Substitutions in a minibinder against a disulfide oxidoreductase

The target is a disulfide oxidoreductase.

Target sequence: MEHVSVVVYGADVICASCVNAPTSKDIYDWLQPLLKRKYPNISFKYTYIDITKDNDNLTDHDLQFIERIEQDELFYPLITMNDEYVADGYIQTKQITRFIDQKLVNE

Starting binder, the first baseline: NQEREERIALLLHKTRKRFRRLQEAIENFIANGGTSPEAEGIVIFYANIFLYWLREYLEALAQ

Predicted starting complex, target first:
């Protein structure tokens, strides 16, 4: 394990029509206390990847997810856990808790 | 010229992908009975994104 790997793929640039939306970094910062509060018995490791920068040490899964964002099939902010899709674009708490309850608690 | 055509094609691609997300959000809103404020918020979110890229596309065509 022992950790669930949580990755947020993001970019700092938001279009003008998205001015009221949280930034990708806001989502990354919000996610940590949320998961600690709801799942205190799960150990999470958090990674933020800025897709607009030259990133070293990207895994094959990271590259696949970034490519899907670049092809406009997924939208940042994108959240994955253990290299599996959780949510993208408009992030809802229930997308995250449903994933964890179905995939991680029932192991 | 070629740069203009490539830009127009890129803007169309981005507009179409965001239109697809708006369609999905609308379908979800209807599936939730057309009264869910949360589902409505998602429609508005993707509508604003779609309109931004549609305006970019239409402006590029007009040049």
């Amino acid at each position: 394990m022992e950790h669930v790997s949580v990755v947020v793929y993001g970019a700092d640039v938001i279009c003008a029509s998205c001015v009221n939306a949280p930034t990708s970094k806001d989502i990354y910062d919000w996610l940590q206390p949320l998961l600690k509060r709801k799942y205190p018995n799960i150990s999470f490791k958090y990674t933020y990847i800025d897709i607009t920068k030259d990133n070293d040490n990207l895994t094959d899964h990271d590259l696949q997810f970034i490519e899907r964002i670049e092809q406009d099939e997924l939208f940042y902010p994108l959240i994955t856990m253990n290299d599996e899709y959780v949510a993208d674009g408009y992030i809802q708490t229930k997308q995250i808790t449903r994933f964890i309850d179905q995939k991680l608690v029932n192991e | 010229n070629q740069e203009r055509e490539e830009r127009i094609a890129l803007l169309l691609h981005k507009t179409r992908k965001r239109f697809r997300r708006l369609q999905e959000a609308i379908e979800n809103f209807i599936a939730n009975g057309g009264t869910s404020p949360e589902a409505e918020g998602i429609v508005i979110f993707y509508a604003n994104i779609f309109l931004y890229w549609l305006r970019e596309y239409l402006e590029a065509l007009a040049q």

All structures and binding effects described here are computed, and none is measured.

Candidate 1 carries Ile42Trp and Phe45His, and the modelled interaction gets much weaker. In the baseline, both positions lie on the binder's second helix, where Ile42 rests against target Tyr90 and Gln92, and Phe45 covers target Ala21, Gly89 and Tyr90. The variant cannot be placed reliably, so its contacts are unknown. Tryptophan may crowd the site, while histidine offers a smaller, more polar ring than phenylalanine.

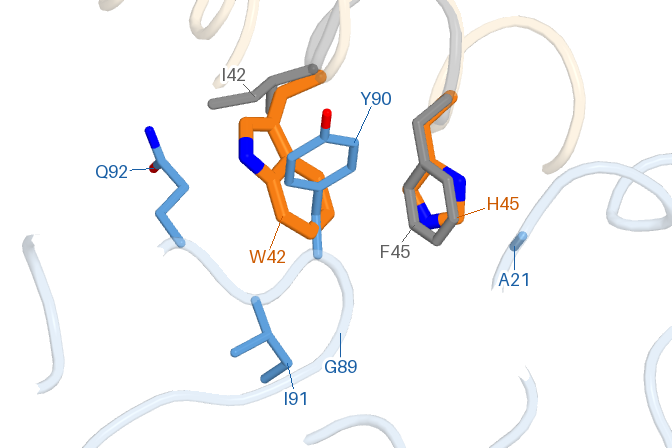
Ile42Trp and Phe45His overlaid on the baseline pose, with old side chains gray, new ones orange, and target Ala21, Gly89, Tyr90, Ile91 and Gln92 blue. Only one of the repeated predictions is pictured each time, with dashes for its possible hydrogen bonds; some don't hold up in repeat predictions, and the text doesn't count them.

Candidate 2, Glu38Asp with Tyr52Phe, weakens the predicted interaction. On the baseline's second helix, Glu38 hydrogen bonds to target Gln92 and Tyr52 lies against target Ser17. The new pose is uncertain, but a shorter acid might fall short of its partner, and phenylalanine lacks tyrosine's hydroxyl.

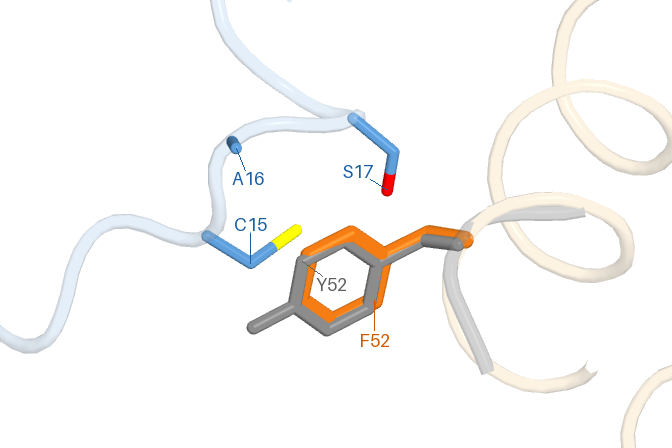
Tyr52Phe beside target Cys15, Ala16 and Ser17.

With Glu38Arg and Ile42Leu, candidate 3 is predicted to bind much more weakly. Both original side chains meet target Gln92, and no dependable pose shows what replaces those contacts. Either the reversed charge or leucine's different branching beside target Tyr90 could be responsible.

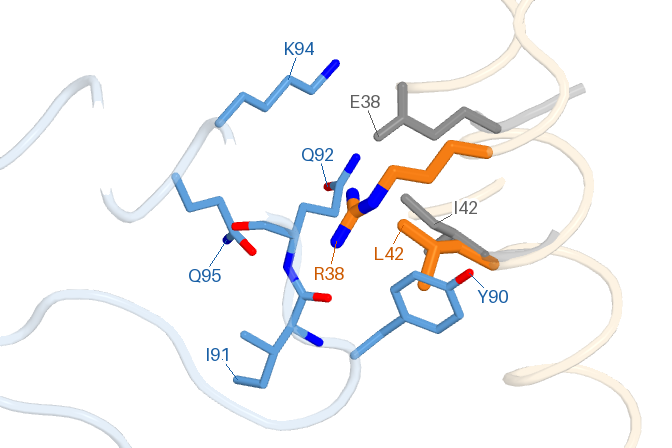
Ile42Leu and Glu38Arg on the baseline pose, with target Tyr90, Ile91, Gln92, Lys94 and Gln95.

Candidate 4 combines Lys14Leu and Ile42Val, and computed binding falls sharply. Leucine cannot keep the salt bridge from Lys14, on the binder's first helix, to target Asp72. Valine trims the side chain facing target Tyr90, but with paired substitutions and an unresolved pose, its own effect is unknown.

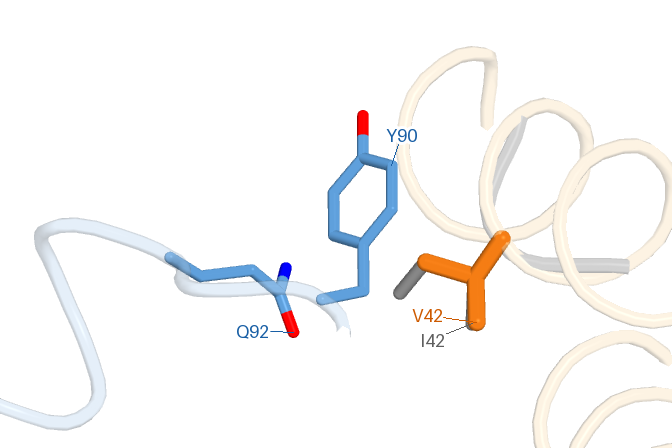
Ile42Val on the baseline pose, near target Tyr90 and Gln92.

Lys14Thr and Phe45Ile make the modelled interaction of candidate 5 much weaker. Threonine has no charge to offer target Asp72, and isoleucine probably covers target Gly89 and Tyr90 less well than a flat ring. Both readings rest on the baseline, since the variant's placement is unreliable.

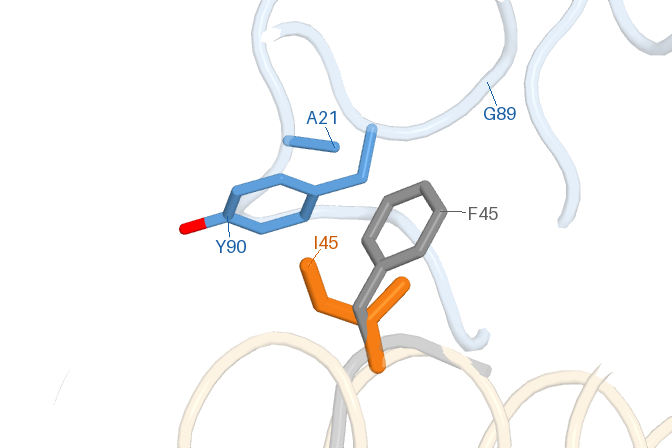
Phe45Ile on the baseline pose, facing target Ala21, Gly89 and Tyr90.

Candidate 6 pairs Phe45Leu with Asn48Leu, for a large loss in predicted binding. Binder Asn48, on the second helix, only grazes target Ser17, so the missing ring at position 45 seems the likelier cause. There is no trustworthy pose to confirm this.

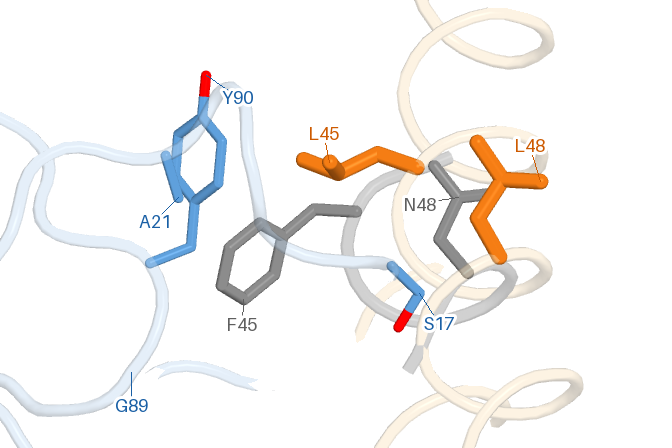
Phe45Leu and Asn48Leu on the baseline pose, with target Ser17, Ala21, Gly89 and Tyr90.

In candidate 7, Phe45Ile and Asn48Ile leave the computed interaction far weaker and the pose undefined. Hydrophobicity alone may not replace the ring against target Gly89 and Tyr90, although a second substitution again clouds the comparison.

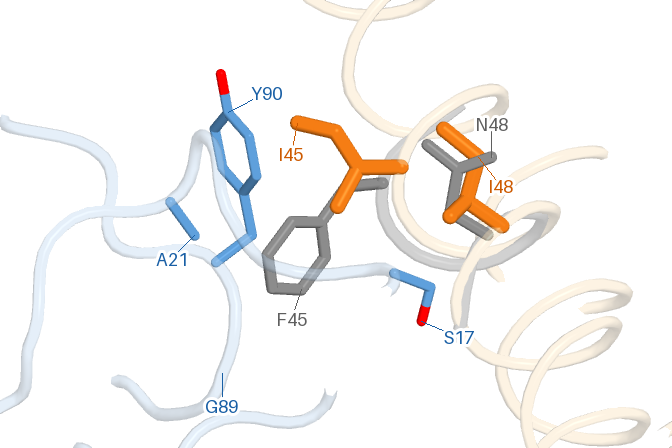
Phe45Ile and Asn48Ile on the baseline pose, with target Ser17, Ala21, Gly89 and Tyr90.

Candidate 8 introduces Lys17Val and Arg55Gly, and the modelled interaction weakens. Binder Lys17, on the first helix, touches target Asp72 and pairs with target Glu73, while binder Arg55 has no lasting partner on the target. The new contacts are uncertain, but valine cannot form the salt bridge, and glycine may loosen the second helix.

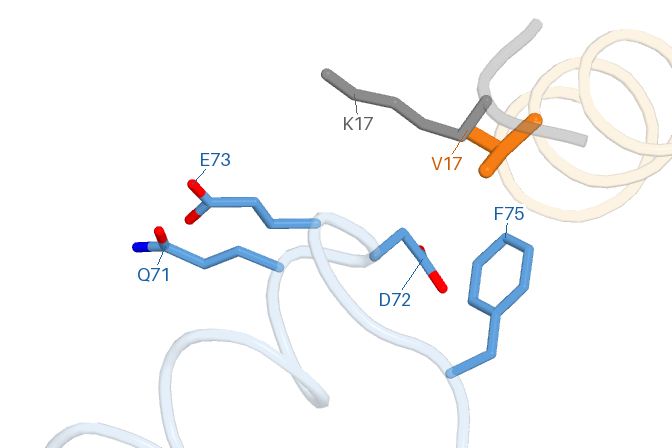
Lys17Val near target Gln71, Asp72, Glu73 and Phe75.

Arg21Tyr and Tyr52Met give candidate 9 a much weaker predicted interaction. From the binder's first helix, Arg21 forms a salt bridge with target Asp88, leans on target Phe75 and hydrogen bonds to the backbone of target Glu73. Tyrosine is unlikely to do all of this, and methionine removes the ring beside target Ser17. No clear pose emerges.

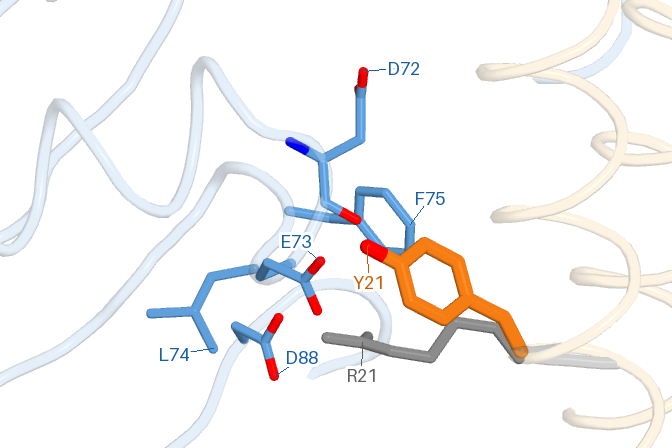
Arg21Tyr on the baseline pose, among target Asp72, Glu73, Leu74, Phe75 and Asp88.

Candidate 10, with Arg18Phe and Tyr52Phe, binds more weakly in the model. Binder Arg18, also on the first helix, pairs with target Asp72 and lies against target Phe75. Phenylalanine might preserve the packing but cannot supply the charge. The pose is doubtful, and the hydroxyl lost at position 52 may also matter.

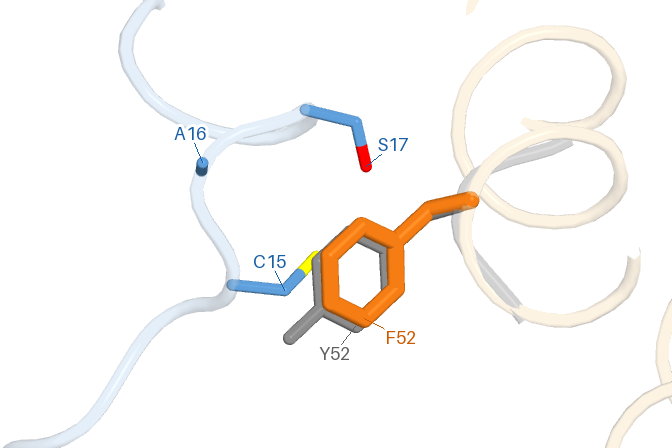
Tyr52Phe on the baseline pose, beside target Cys15, Ala16 and Ser17.

Candidate 11 carries Phe45Val and Tyr52Trp, and predicted binding drops steeply. Valine is probably too short to span target Ala21, Gly89 and Tyr90, while tryptophan may fit poorly by target Ser17. The model does not settle where either sits.

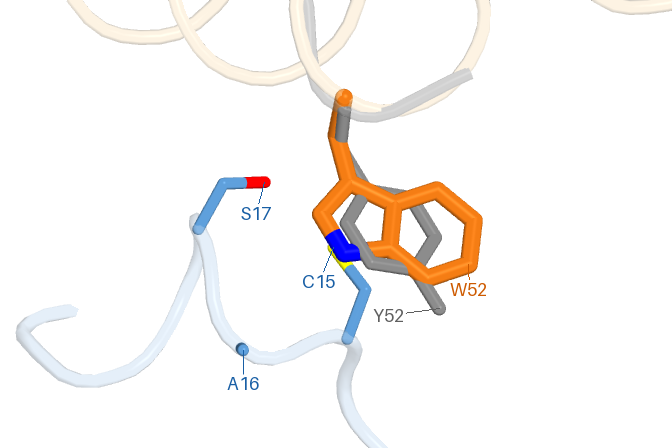
Tyr52Trp on the baseline pose, beside target Cys15, Ala16 and Ser17.

With Lys14Asp and Arg21Phe in candidate 12, the computed interaction gets weaker. The positive charges that pair with target Asp72 and Asp88 from these positions disappear, and the new aspartate may repel the acidic patch, though the resulting arrangement is uncertain.

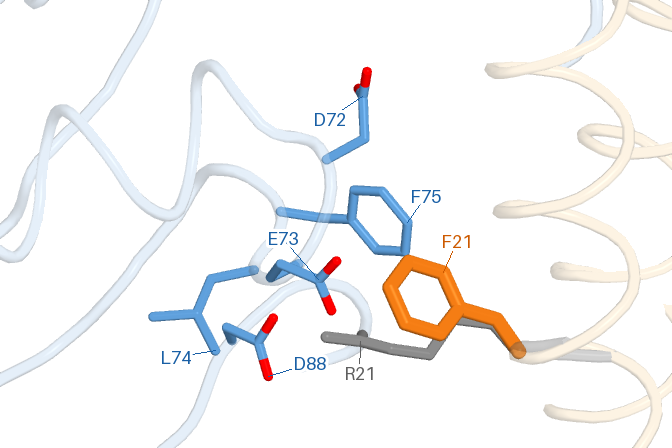
Arg21Phe on the baseline pose, among target Asp72, Glu73, Leu74, Phe75 and Asp88.

Candidate 13 joins Glu38Asp to Tyr46Val and greatly weakens the modelled interaction. Binder Tyr46, on the second helix, nestles against target Phe75 and Tyr90 and hydrogen bonds to the latter's backbone. Valine has neither ring nor hydroxyl, and the shortened acid may miss target Gln92. No reliable pose separates these possibilities.

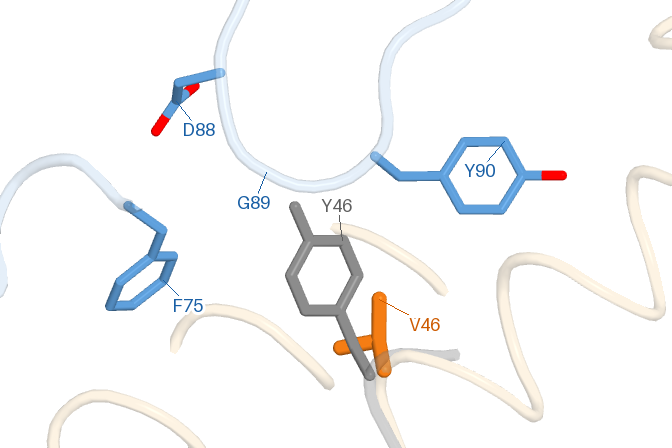
Tyr46Val on the baseline pose, with target Phe75, Asp88, Gly89 and Tyr90.

Candidate 14 carries Ser36Asp and Ile42Ala, and the modelled interaction gets much stronger. Ser36, in the loop between the binder's helices, has no persistent target contact, whereas aspartate forms a salt bridge with target Lys94. Binder Ala42 still meets target Tyr90 but no longer reaches target Gln92.

Other contacts shift as well. Binder Glu38 trades its hydrogen bond to target Gln92 for bonds to the side chain and backbone of target Thr93. Binder Asn32 gains a hydrogen bond to target Lys94, and binder Arg21 loses its bond to the backbone of target Glu73. The new charge pair and the smaller side chain may together let this end of the binder seat better, but neither is tested alone. Both substitutions enter the baseline.

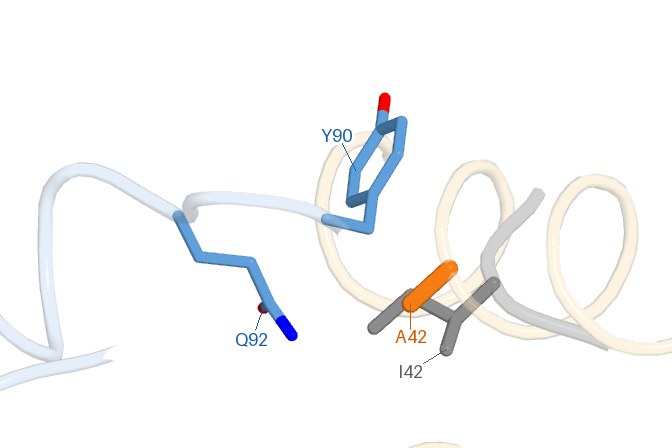
Ile42Ala near target Tyr90 and Gln92.

Lys17His and Ala42Trp make candidate 15 much weaker than the new baseline in predicted binding. Histidine, mostly neutral, would likely give up lysine's salt bridge to target Glu73, and tryptophan may not fit where alanine meets target Tyr90. The variant's position on the target is unresolved.

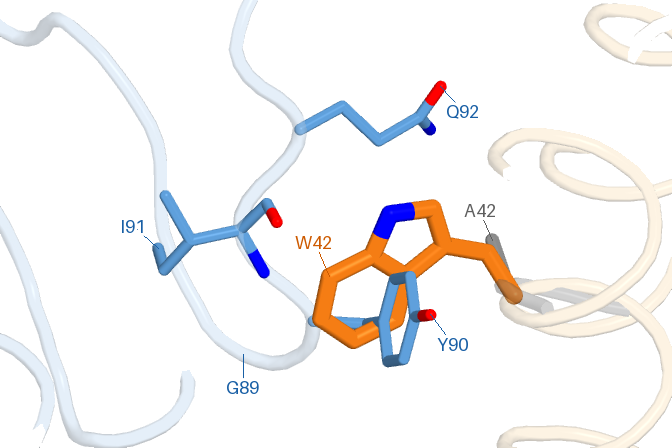
Ala42Trp on the baseline pose, with target Gly89, Tyr90, Ile91 and Gln92.

Candidate 16 combines Ala42Phe and Tyr46Leu, and the computed interaction weakens greatly. Phenylalanine puts bulk beside target Tyr90, while leucine cannot make the hydrogen bonds that binder Tyr46 now forms with the backbone of target Asp88 and Tyr90. Without a dependable pose, either remains a plausible cause.

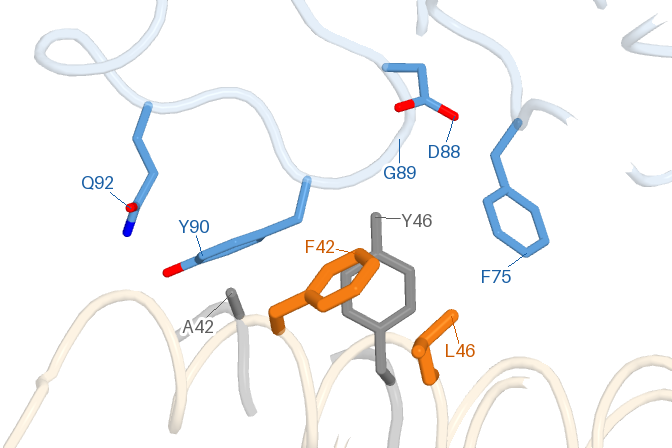
Tyr46Leu and Ala42Phe with target Phe75, Asp88, Gly89, Tyr90 and Gln92.

With Asn32Glu and Phe45Tyr, candidate 17 strengthens the predicted interaction. Position 32, on the binder's first helix, exchanges a hydrogen bond to target Lys94 for a salt bridge with target Arg98. Binder Tyr45 keeps the baseline ring's contacts with target Cys18, Ala21 and Tyr90 and adds Gly89. The gain could come from a better match to the target's basic helix, from fuller aromatic packing, or from both. Both substitutions are carried forward.

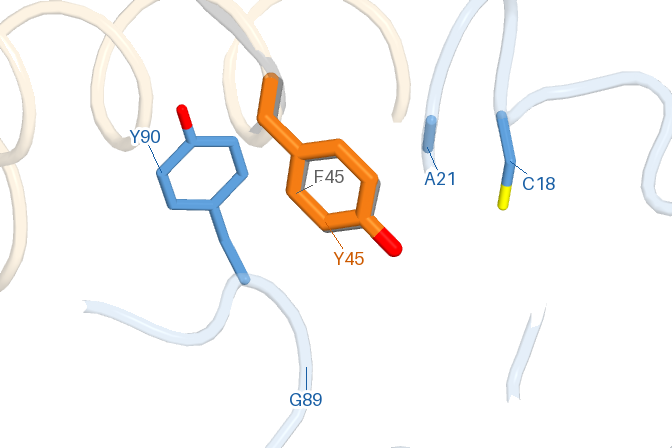
Phe45Tyr facing target Cys18, Ala21, Gly89 and Tyr90.

Candidate 18 introduces Lys17His and Gly41Ile, and modelled binding gets weaker. In this baseline, binder Lys17 only rests against target Asp72. Histidine instead hydrogen bonds to the backbone of target Asp72 and Glu73 and contacts target Glu73 and Phe75. On the second helix, isoleucine sits against target Tyr90, which glycine scarcely reaches. These added contacts do not explain the loss.

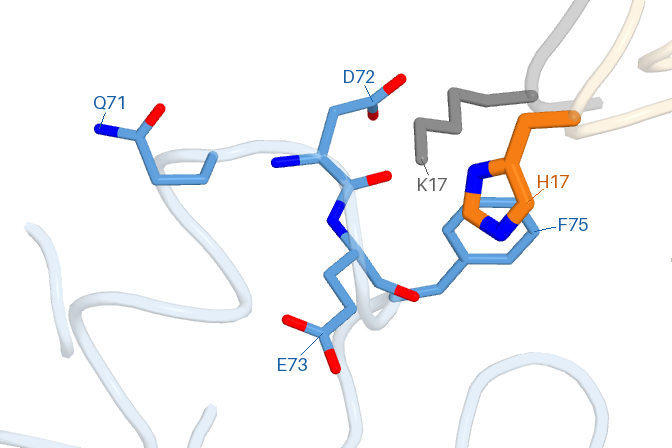
Lys17His near target Gln71, Asp72, Glu73 and Phe75.

In candidate 19, Lys17His and Glu38Trp make the computed interaction much weaker. Histidine makes the same contacts as in candidate 18. Tryptophan only brushes target Tyr90 and Gln92, giving up glutamate's close fit against target Gln92 and Thr93 and its hydrogen bonds to the latter. The backbone of binder Ala39 also loses its bond to target Gln92. Breaking this polar network plausibly accounts for the larger drop.

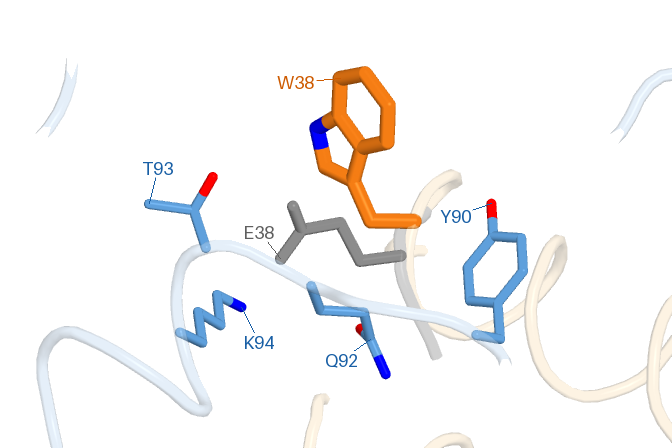
Glu38Trp with target Tyr90, Gln92, Thr93 and Lys94.

The best design overall is candidate 17, which carries Asn32Glu, Ser36Asp, Ile42Ala and Phe45Tyr. Its interface is modelled with confidence, and its predicted interaction is much stronger than that of the starting binder.

Final sequence: NQEREERIALLLHKTRKRFRRLQEAIENFIAEGGTDPEAEGAVIYYANIFLYWLREYLEALAQ

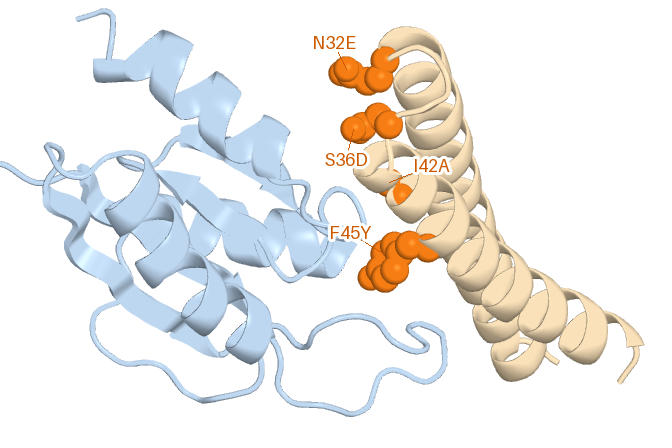
The whole final complex, with the target pale blue, the binder pale orange, and the side chains of Asn32Glu, Ser36Asp, Ile42Ala and Phe45Tyr as orange spheres.

The predictions favor a binder that matches two oppositely charged patches on this target, though every preference is inferred from paired substitutions. On the acidic side, they favor long, positive side chains: binder Lys14, Lys17 and Arg18 around target Asp72, and binder Arg21 at target Asp88, with both arginines also lying against target Phe75. On the basic side, they favor acids: binder Glu32 for target Arg98 and binder Asp36 for target Lys94, with binder Glu38 hydrogen bonding to target Thr93 nearby.

Around target Tyr90, the favored arrangement is a small alanine at binder position 42, a six-membered aromatic ring at 45, and a tyrosine at 46 that can hydrogen bond to the target backbone. Binder Ile49 and Tyr52 extend the packing over the target loop from Ala16 to Cys18. The predictions argue against removing the first helix's positive charges at the interface, putting aliphatic side chains at 45 or 46, placing large rings at 42, or replacing Glu38 with a side chain that cannot keep its hydrogen bonds.